Substitutions at the interface of a nanobody and a clostridial YopX domain protein

A surface that mixes acidic, basic and nonpolar groups poses a difficult problem for a binder. Each charged group that it covers loses contact with water and needs a partner in return, while the uncharged stretches require a close fit in shape. The site considered here, formed by helices, a strand and loops of a YopX protein domain-containing protein from Clostridium, is such a surface.

The target sequence is: MISFKTMWEDVSGLITREEIDDIEIIEKYKDGFVVRHSEGNCFVNKNDFIDVWCNILYFKEMPKNQIFNGPRESFKYVYAVMKNLPYIKDNAEVIRLVE

The starting binder is a nanobody (VHH) with the sequence: EVQLVESGGGLVQAGGSLRLFCAASGFTDNDHTMAWLRQAPGKRREWVADIMAIGYPRYADSVKDRFTISRDNAKNTVSLQMNSLKPEDTAIYFCARMDVDNDSLVLTLENIYGYWGQGTQVTVSS

Modelled complex:
Amino acid sequence: MISFKTMWEDVSGLITREEIDDIEIIEKYKDGFVVRHSEGNCFVNKNDFIDVWCNILYFKEMPKNQIFNGPRESFKYVYAVMKNLPYIKDNAEVIRLVE
Amino acid sequence: EVQLVESGGGLVQAGGSLRLFCAASGFTDNDHTMAWLRQAPGKRREWVADIMAIGYPRYADSVKDRFTISRDNAKNTVSLQMNSLKPEDTAIYFCARMDVDNDSLVLTLENIYGYWGQGTQVTVSS
Repeated sequence: MISFKTMWEDVSGLITREEIDDIEIIEKYKDGFVVRHSEGNCFVNKNDFIDVWCNILYFKEMPKNQIFNGPRESFKYVYAVMKNLPYIKDNAEVIRLVE
Repeated sequence: EVQLVESGGGLVQAGGSLRLFCAASGFTDNDHTMAWLRQAPGKRREWVADIMAIGYPRYADSVKDRFTISRDNAKNTVSLQMNSLKPEDTAIYFCARMDVDNDSLVLTLENIYGYWGQGTQVTVSS
């Protein structure tokens, strides 16, 4: 139902209004953004969003353990943005699409 | 031939109401966020409200609970119901359509919108 193109447009709208509570976005680009971090700034790109989005579409959800304890440091920043989308259901264990 | 045309602006007393309309024509789809922005004299253009393709609305804190954005995808229109108007709501109101495939590499509030109307004046007298 919701395409990645539509989701990315919605993300672009969110980050330009600076409504992301848990992260500090310091630079904004059409294909990604830079998050301030004490050990060096992190570039979060469109492909990081594709990876999380595909996981949700294929498995119906994405476990928070994979987001916070997995090998991809950028996933926690993807989560911080995605949880503000109205079609993402966020609970203690997973994120998933609202039916 | 793509166009966004605003209407419904005018002069109204404080505490009054006004409804703005935006007619979209020449677009091949309606799967984009539509927005209202405003520019008061001597100030930067500011975001007022938007509505996602799925119909989910968002509002600036300054207008929350007073303004209601809605869209009719069958008619390709977006409207902004403005209640309890204040003199500080005086501005030119612009309709805009989001377009993430713009030419700029850097995102700003202004350049996420690829299409703009000409604006409609709203004046709130005290």

Residues are numbered sequentially along each chain, without an antibody numbering scheme. Every structure, gain, loss and neutral result described here is computed rather than measured. Each candidate is compared with the parent sequence, meaning the best design up to that point.

The first candidate carries R58Y in CDR2 and I112L in CDR3, and it outperforms the starting design in silico. The binder's R58 rests against target L14 but holds a positive charge near target R17. Tyrosine keeps the L14 contact and also lies against target R17 and E19, plausibly relieving a repulsion. L112 retains the contact with target T16 and adds S12. Either change may be responsible, and both enter the parent sequence.

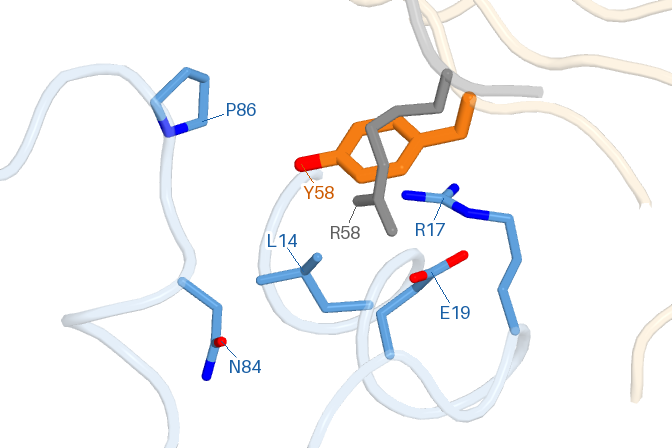
R58Y beside target L14, R17 and E19, with the old side chain gray, the new one orange and target residues blue. Only one of the repeated predictions is pictured each time, with dashes for its possible hydrogen bonds; the description keeps to bonds found in a majority of the models.

Combining N102R with L112W gives a predicted loss. The hydrogen bond from N102 to target K30 becomes a backbone hydrogen bond, and the new arginine adds positive charge near that lysine. Tryptophan at 112 meets target S12 and G13 but leaves T16, which suggests that the large ring fits this helix less well than leucine.

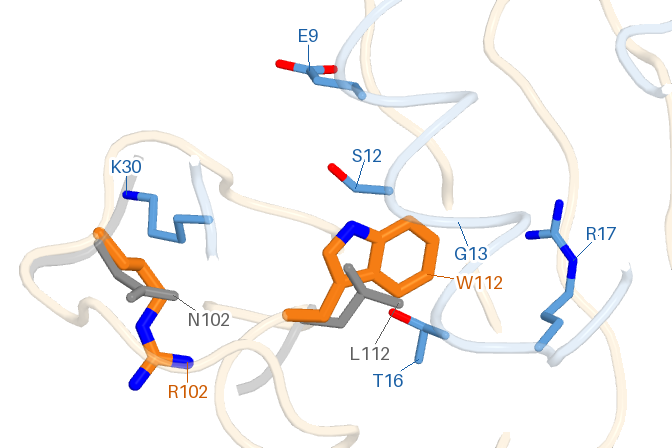
L112W and N102R, with target S12, G13, T16 and K30.

The candidate with D50E and M98S is far inferior by the score. Glutamate preserves the salt bridge from CDR2 position 50 to target R17. In CDR3, serine trades methionine's packing against target E9 and G13 for a hydrogen bond to E9, and binder Y58 loses contact with R17. Reduced nonpolar coverage or the longer acid could account for the decline.

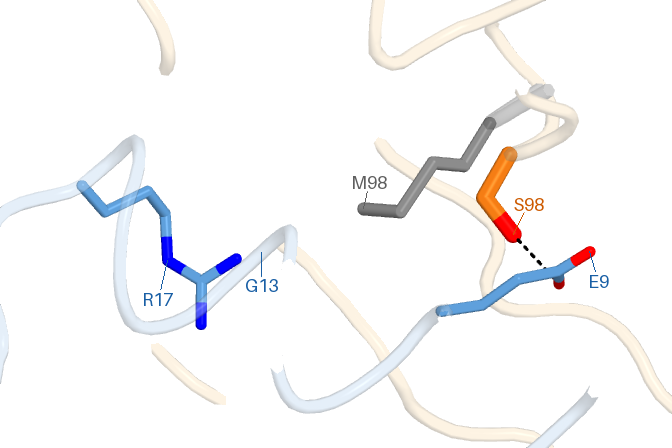
M98S, with target E9, G13 and R17.

With D101E and L105D, both in CDR3, the design is superior by the score. D101 only grazes target K5, whereas the longer glutamate forms a salt bridge with target K30. D105 keeps the main-chain hydrogen bond to K30 and now also rests against it. Binder D99 gains a salt bridge to K5, although it approaches the like-charged target E9. Acidic groups appear to suit these lysines, and both substitutions are carried forward.

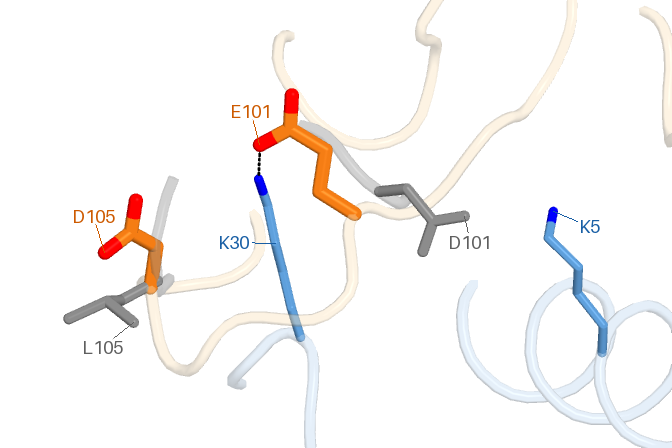
L105D and D101E, with target K5 and K30.

The pair D99I and N111R underperforms the new parent sequence in silico. Neither new residue holds a steady contact, so the salt bridge from D99 to target K5 and the packing of N111 against target K30 both disappear. Binder E101 also loses its bridge to K30. An arginine near this lysine may disturb the acidic groups around it.

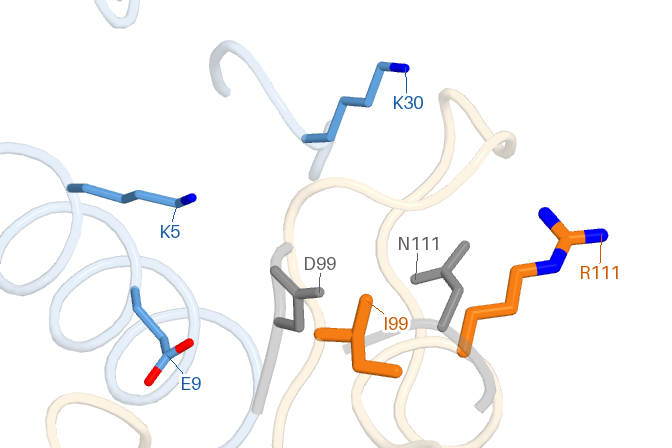
D99I and N111R, with target K5, E9 and K30.

E101D together with L112A produces a predicted loss. The shorter acid hardly reaches target K30, and the salt bridge is gone. Alanine merely brushes target T16, where leucine covers both S12 and T16. Each substitution shortens a side chain that makes contact, so either could contribute.

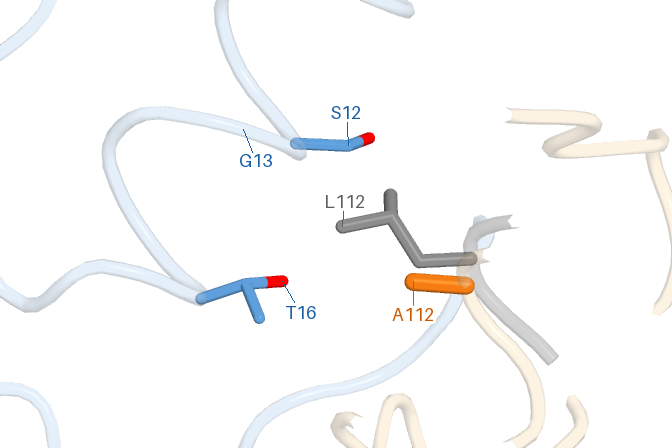
L112A, with target S12, G13 and T16.

A candidate bearing V100W and D103N in CDR3 underperforms by a wide margin in silico. Valine sits against target E9 and K30, while tryptophan keeps E9, leaves K30 and extends to target W8 and K46. Asparagine removes the charge at 103, and with it a salt bridge to K30. Both changes weaken contact with the same lysine, a plausible cost that the ring's new contacts do not seem to repay.

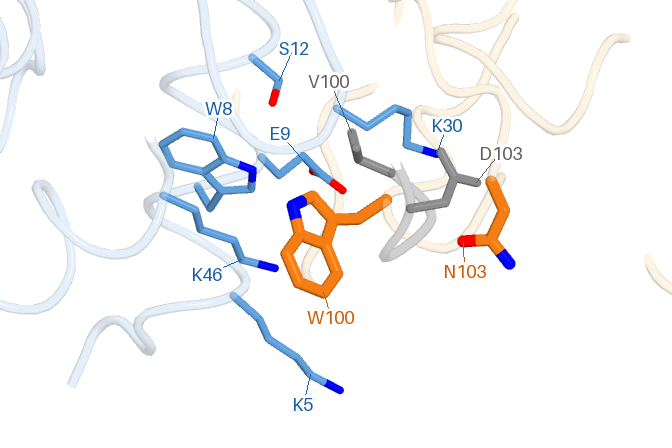
V100W and D103N, with target W8, E9, K30 and K46.

When E101D is paired with L112G, the predicted loss is large. D101 again falls short of a salt bridge with target K30, and glycine makes no lasting contact with the target. This candidate differs from the one with E101D and L112A only at 112, so the further decline belongs to glycine. Losing the last side-chain carbon and loosening the backbone are both plausible causes.

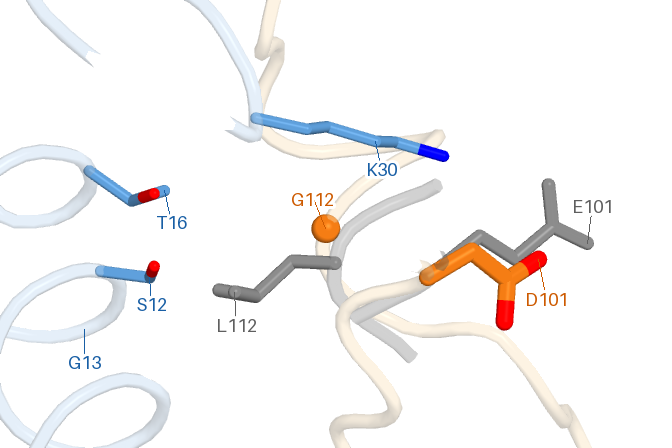
L112G and E101D, with target S12, T16 and K30.

Introducing D50E and L107P makes the design far inferior by the score. The complex cannot be modelled reliably, so its contacts are unknown. In the parent sequence, D50 pairs with target R17, while L107 in CDR3 lies against target S12, K28 and Y29 and shares a main-chain hydrogen bond with K28. Proline lacks an amide hydrogen and restricts the backbone, so it could disrupt this pairing with the target strand. However, both candidates containing D50E fare badly, and the blame cannot be assigned to proline alone.

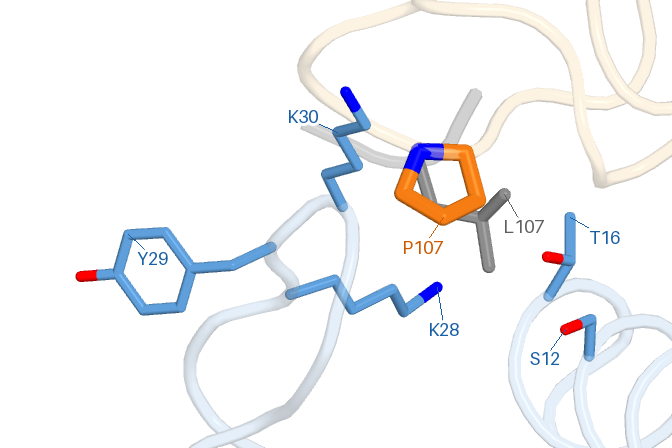
L107P, with target S12, K28 and Y29.

V106I with L112I is essentially neutral in silico. Isoleucine at CDR3 position 106 rests on target Y29 as valine does, while at 112 it keeps target S12 and gives up T16. These exchanges between similar aliphatic side chains appear to be tolerated, even though binder D99 loses its salt bridge to target K5. The parent sequence stays as it is.

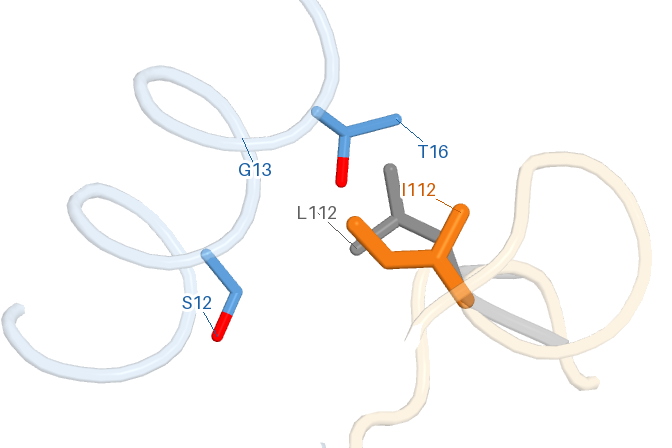
L112I, with target S12, G13 and T16.

The substitutions Y58W and L107Q together bring a predicted loss. Tryptophan retains tyrosine's contacts with target L14 and R17, but not E19. Glutamine preserves the main-chain bond to target K28 and the packing against K28 and Y29, yet loses S12. A polar amide may fill this space between helix and strand less well than leucine, although the larger ring at 58 could also be responsible.

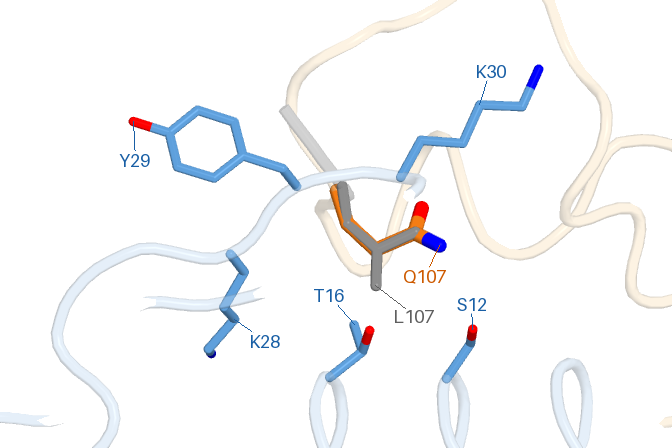
L107Q, with target S12, K28 and Y29.

M52N and P57T, both in CDR2, yield a predicted gain. Methionine lies against target D10 and P86, whereas asparagine contacts target T6 and D10 and forms a hydrogen bond to D10, plausibly giving that acid a better partner. Neither residue at 57 steadily touches the target, so any effect there is probably indirect. CDR1 also rearranges its contacts: binder D31 and H32 now form hydrogen bonds with target K5 in place of T6 and E9. Both substitutions join the parent sequence.

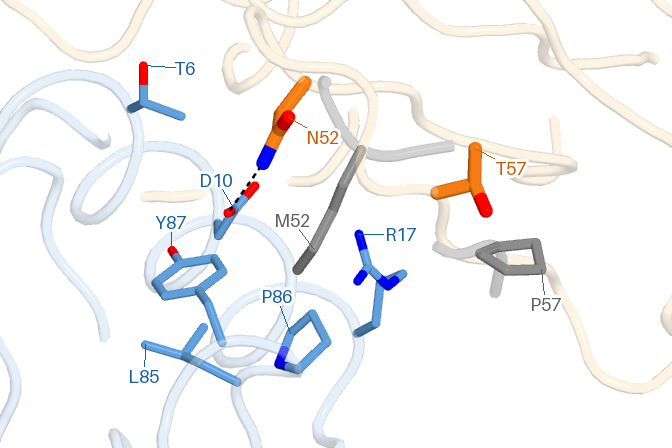
M52N and P57T, with target T6, D10 and P86.

Against this parent sequence, E101D with S104D is about level by the score. E101 by now only skims target K5 and no longer bridges to K30, which may explain why an aspartate without steady contacts is tolerated. S104 in CDR3 lies at the fringe of target Y29 and D31, and its replacement puts a like charge near target D31 with no evident net penalty. Neither change is kept.

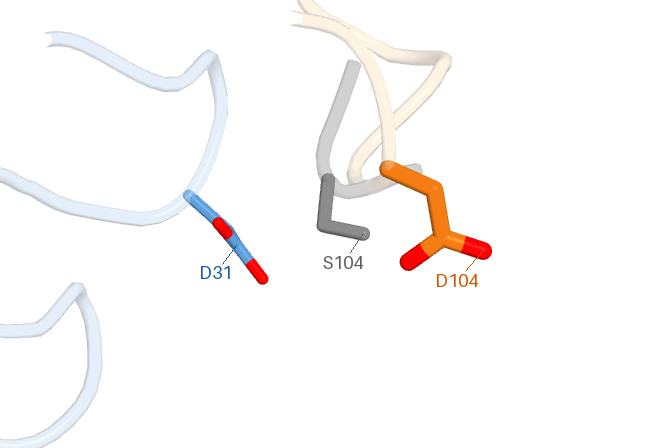
S104D, with target D31.

Pairing I54T with E101D gives neither a predicted gain nor a loss. In CDR2, threonine packs against target I2 just as isoleucine does, perhaps because both side chains branch at the beta carbon. Position 101 gives up only its marginal contact with target K5. The parent sequence is retained.

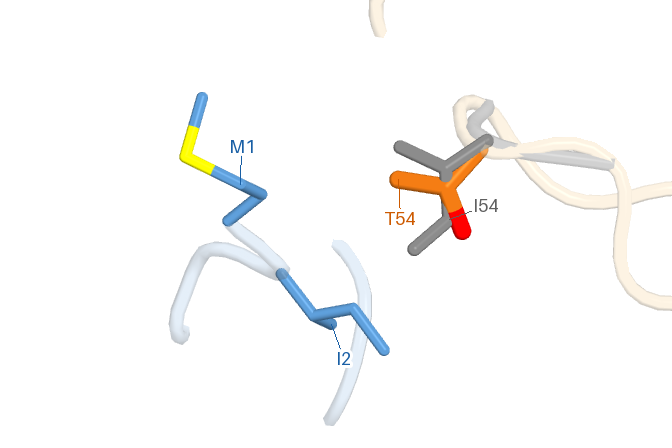
I54T, with target M1 and I2.

The candidate carrying D99E and V106E roughly matches the parent sequence in silico and does not replace it. D99's backbone hydrogen bond to target K30 gives way to a glancing contact, and E106 only brushes target K28 and Y29, where valine rests on Y29. The contacts do not explain the absence of a penalty.

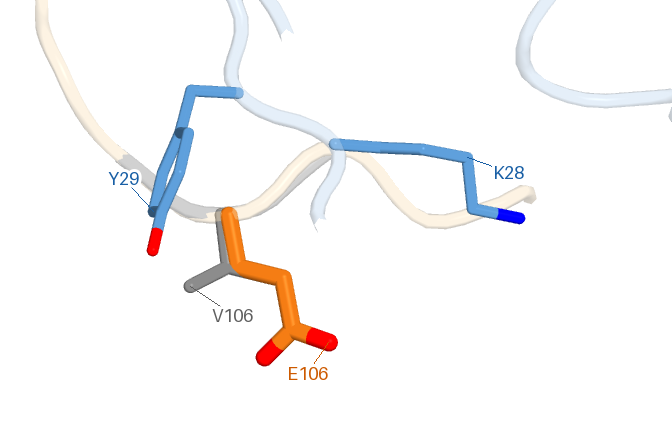
V106E, with target K28 and Y29.

With D50N and Y56H, the design is inferior by the score. Histidine at CDR2 position 56 keeps tyrosine's contacts with target P86 and Y87. Asparagine at 50 resembles aspartate in size but has no charge, and the salt bridge to target R17 dwindles to a faint contact. The missing ion pair is the likelier cause, though the two changes are not tested separately.

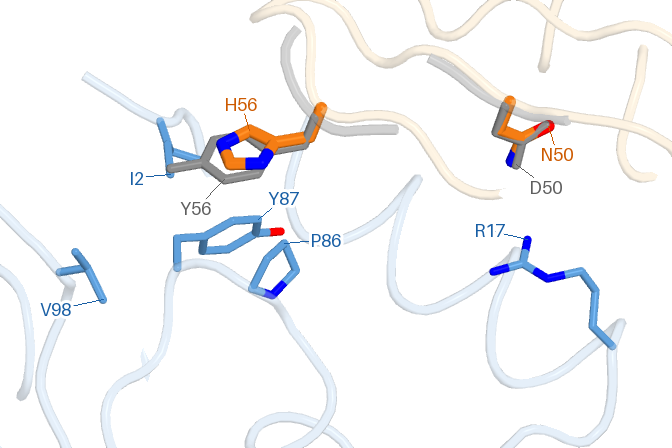
Y56H and D50N, with target R17, P86 and Y87.

A combination of D50W and N52L leads to a large predicted loss. No dependable arrangement of the two proteins emerges, so only the parent sequence's contacts offer guidance. Tryptophan cannot form the salt bridge that D50 makes with target R17, and leucine's side chain cannot hydrogen-bond to target D10. Two charged target groups would probably be covered without polar partners.

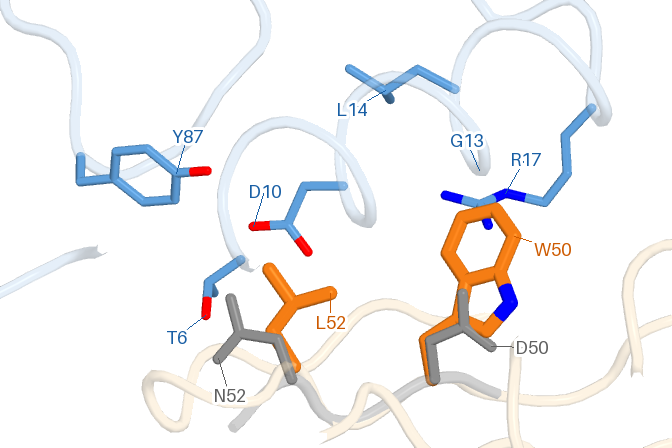
N52L and D50W laid onto the parent sequence's pose, with target T6, D10 and R17.

D99Q and S104K leave the design about unchanged in silico and are not adopted. Glutamine maintains the backbone hydrogen bond to target K30, an interaction that need not depend on side-chain charge. Lysine, like serine, stays at the edge of target Y29 and D31. Candidates with either charge at 104 are thus neutral, which suggests a peripheral position.

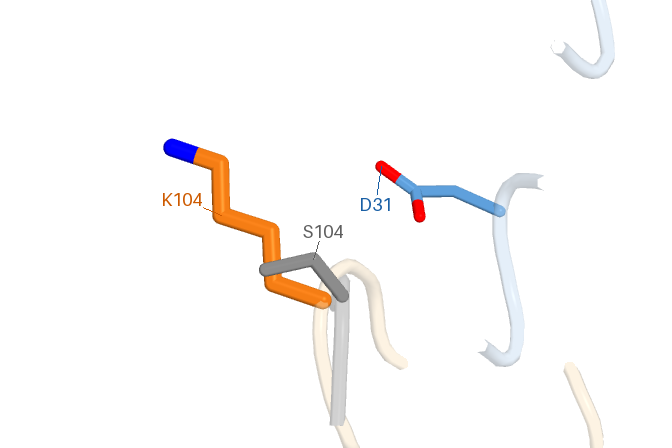
S104K, with target D31.

The best design overall carries M52N, P57T, R58Y, D101E, L105D and I112L. It far outperforms the starting nanobody in silico, and its interface is predicted with confidence.

Its sequence is: EVQLVESGGGLVQAGGSLRLFCAASGFTDNDHTMAWLRQAPGKRREWVADINAIGYTYYADSVKDRFTISRDNAKNTVSLQMNSLKPEDTAIYFCARMDVENDSDVLTLENLYGYWGQGTQVTVSS

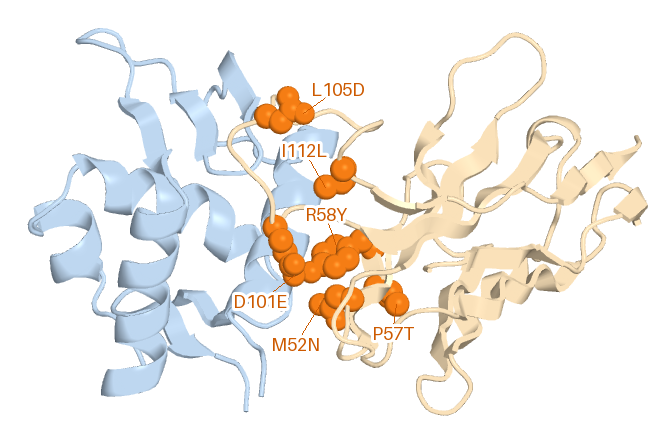
The whole final complex, with the target pale blue, the binder pale orange and the side chains that differ from the start as orange spheres.

The predictions favor a binder that gives the charged groups of the target helix well-placed polar partners. In CDR2 this means aspartate at 50 for target R17, asparagine at 52 for target D10, and tyrosine at 58, which in the final complex hydrogen-bonds to D10 and lies against target P86. Framework W47 also covers R17, an aromatic ring at 56 rests on target P86 and Y87, and CDR1 positions 31 to 33 supply hydrogen bonds to target K5 and E9.

In CDR3 the predictions favor nonpolar side chains of moderate size: methionine at 98 and valine at 100 against target E9, leucine at 107 between helix and strand, and leucine or isoleucine at 112 beside target S12. The backbones of 105 and 107 pair with target K30 and K28. Acidic residues seem to suit the surroundings of K30, although the salt bridge from 101 does not persist in the final design, where positions 54, 99, 101, 104 and 106 tolerate the changes tried.

Since the substitutions come in pairs, most warnings about single residues remain inferences. The predictions argue against neutralizing or enlarging the acid at 50, placing arginine near target K30, putting small or polar residues where 98, 107 and 112 pack, crowding 100 or 112 with tryptophan, and introducing proline where the binder's backbone pairs with the target strand.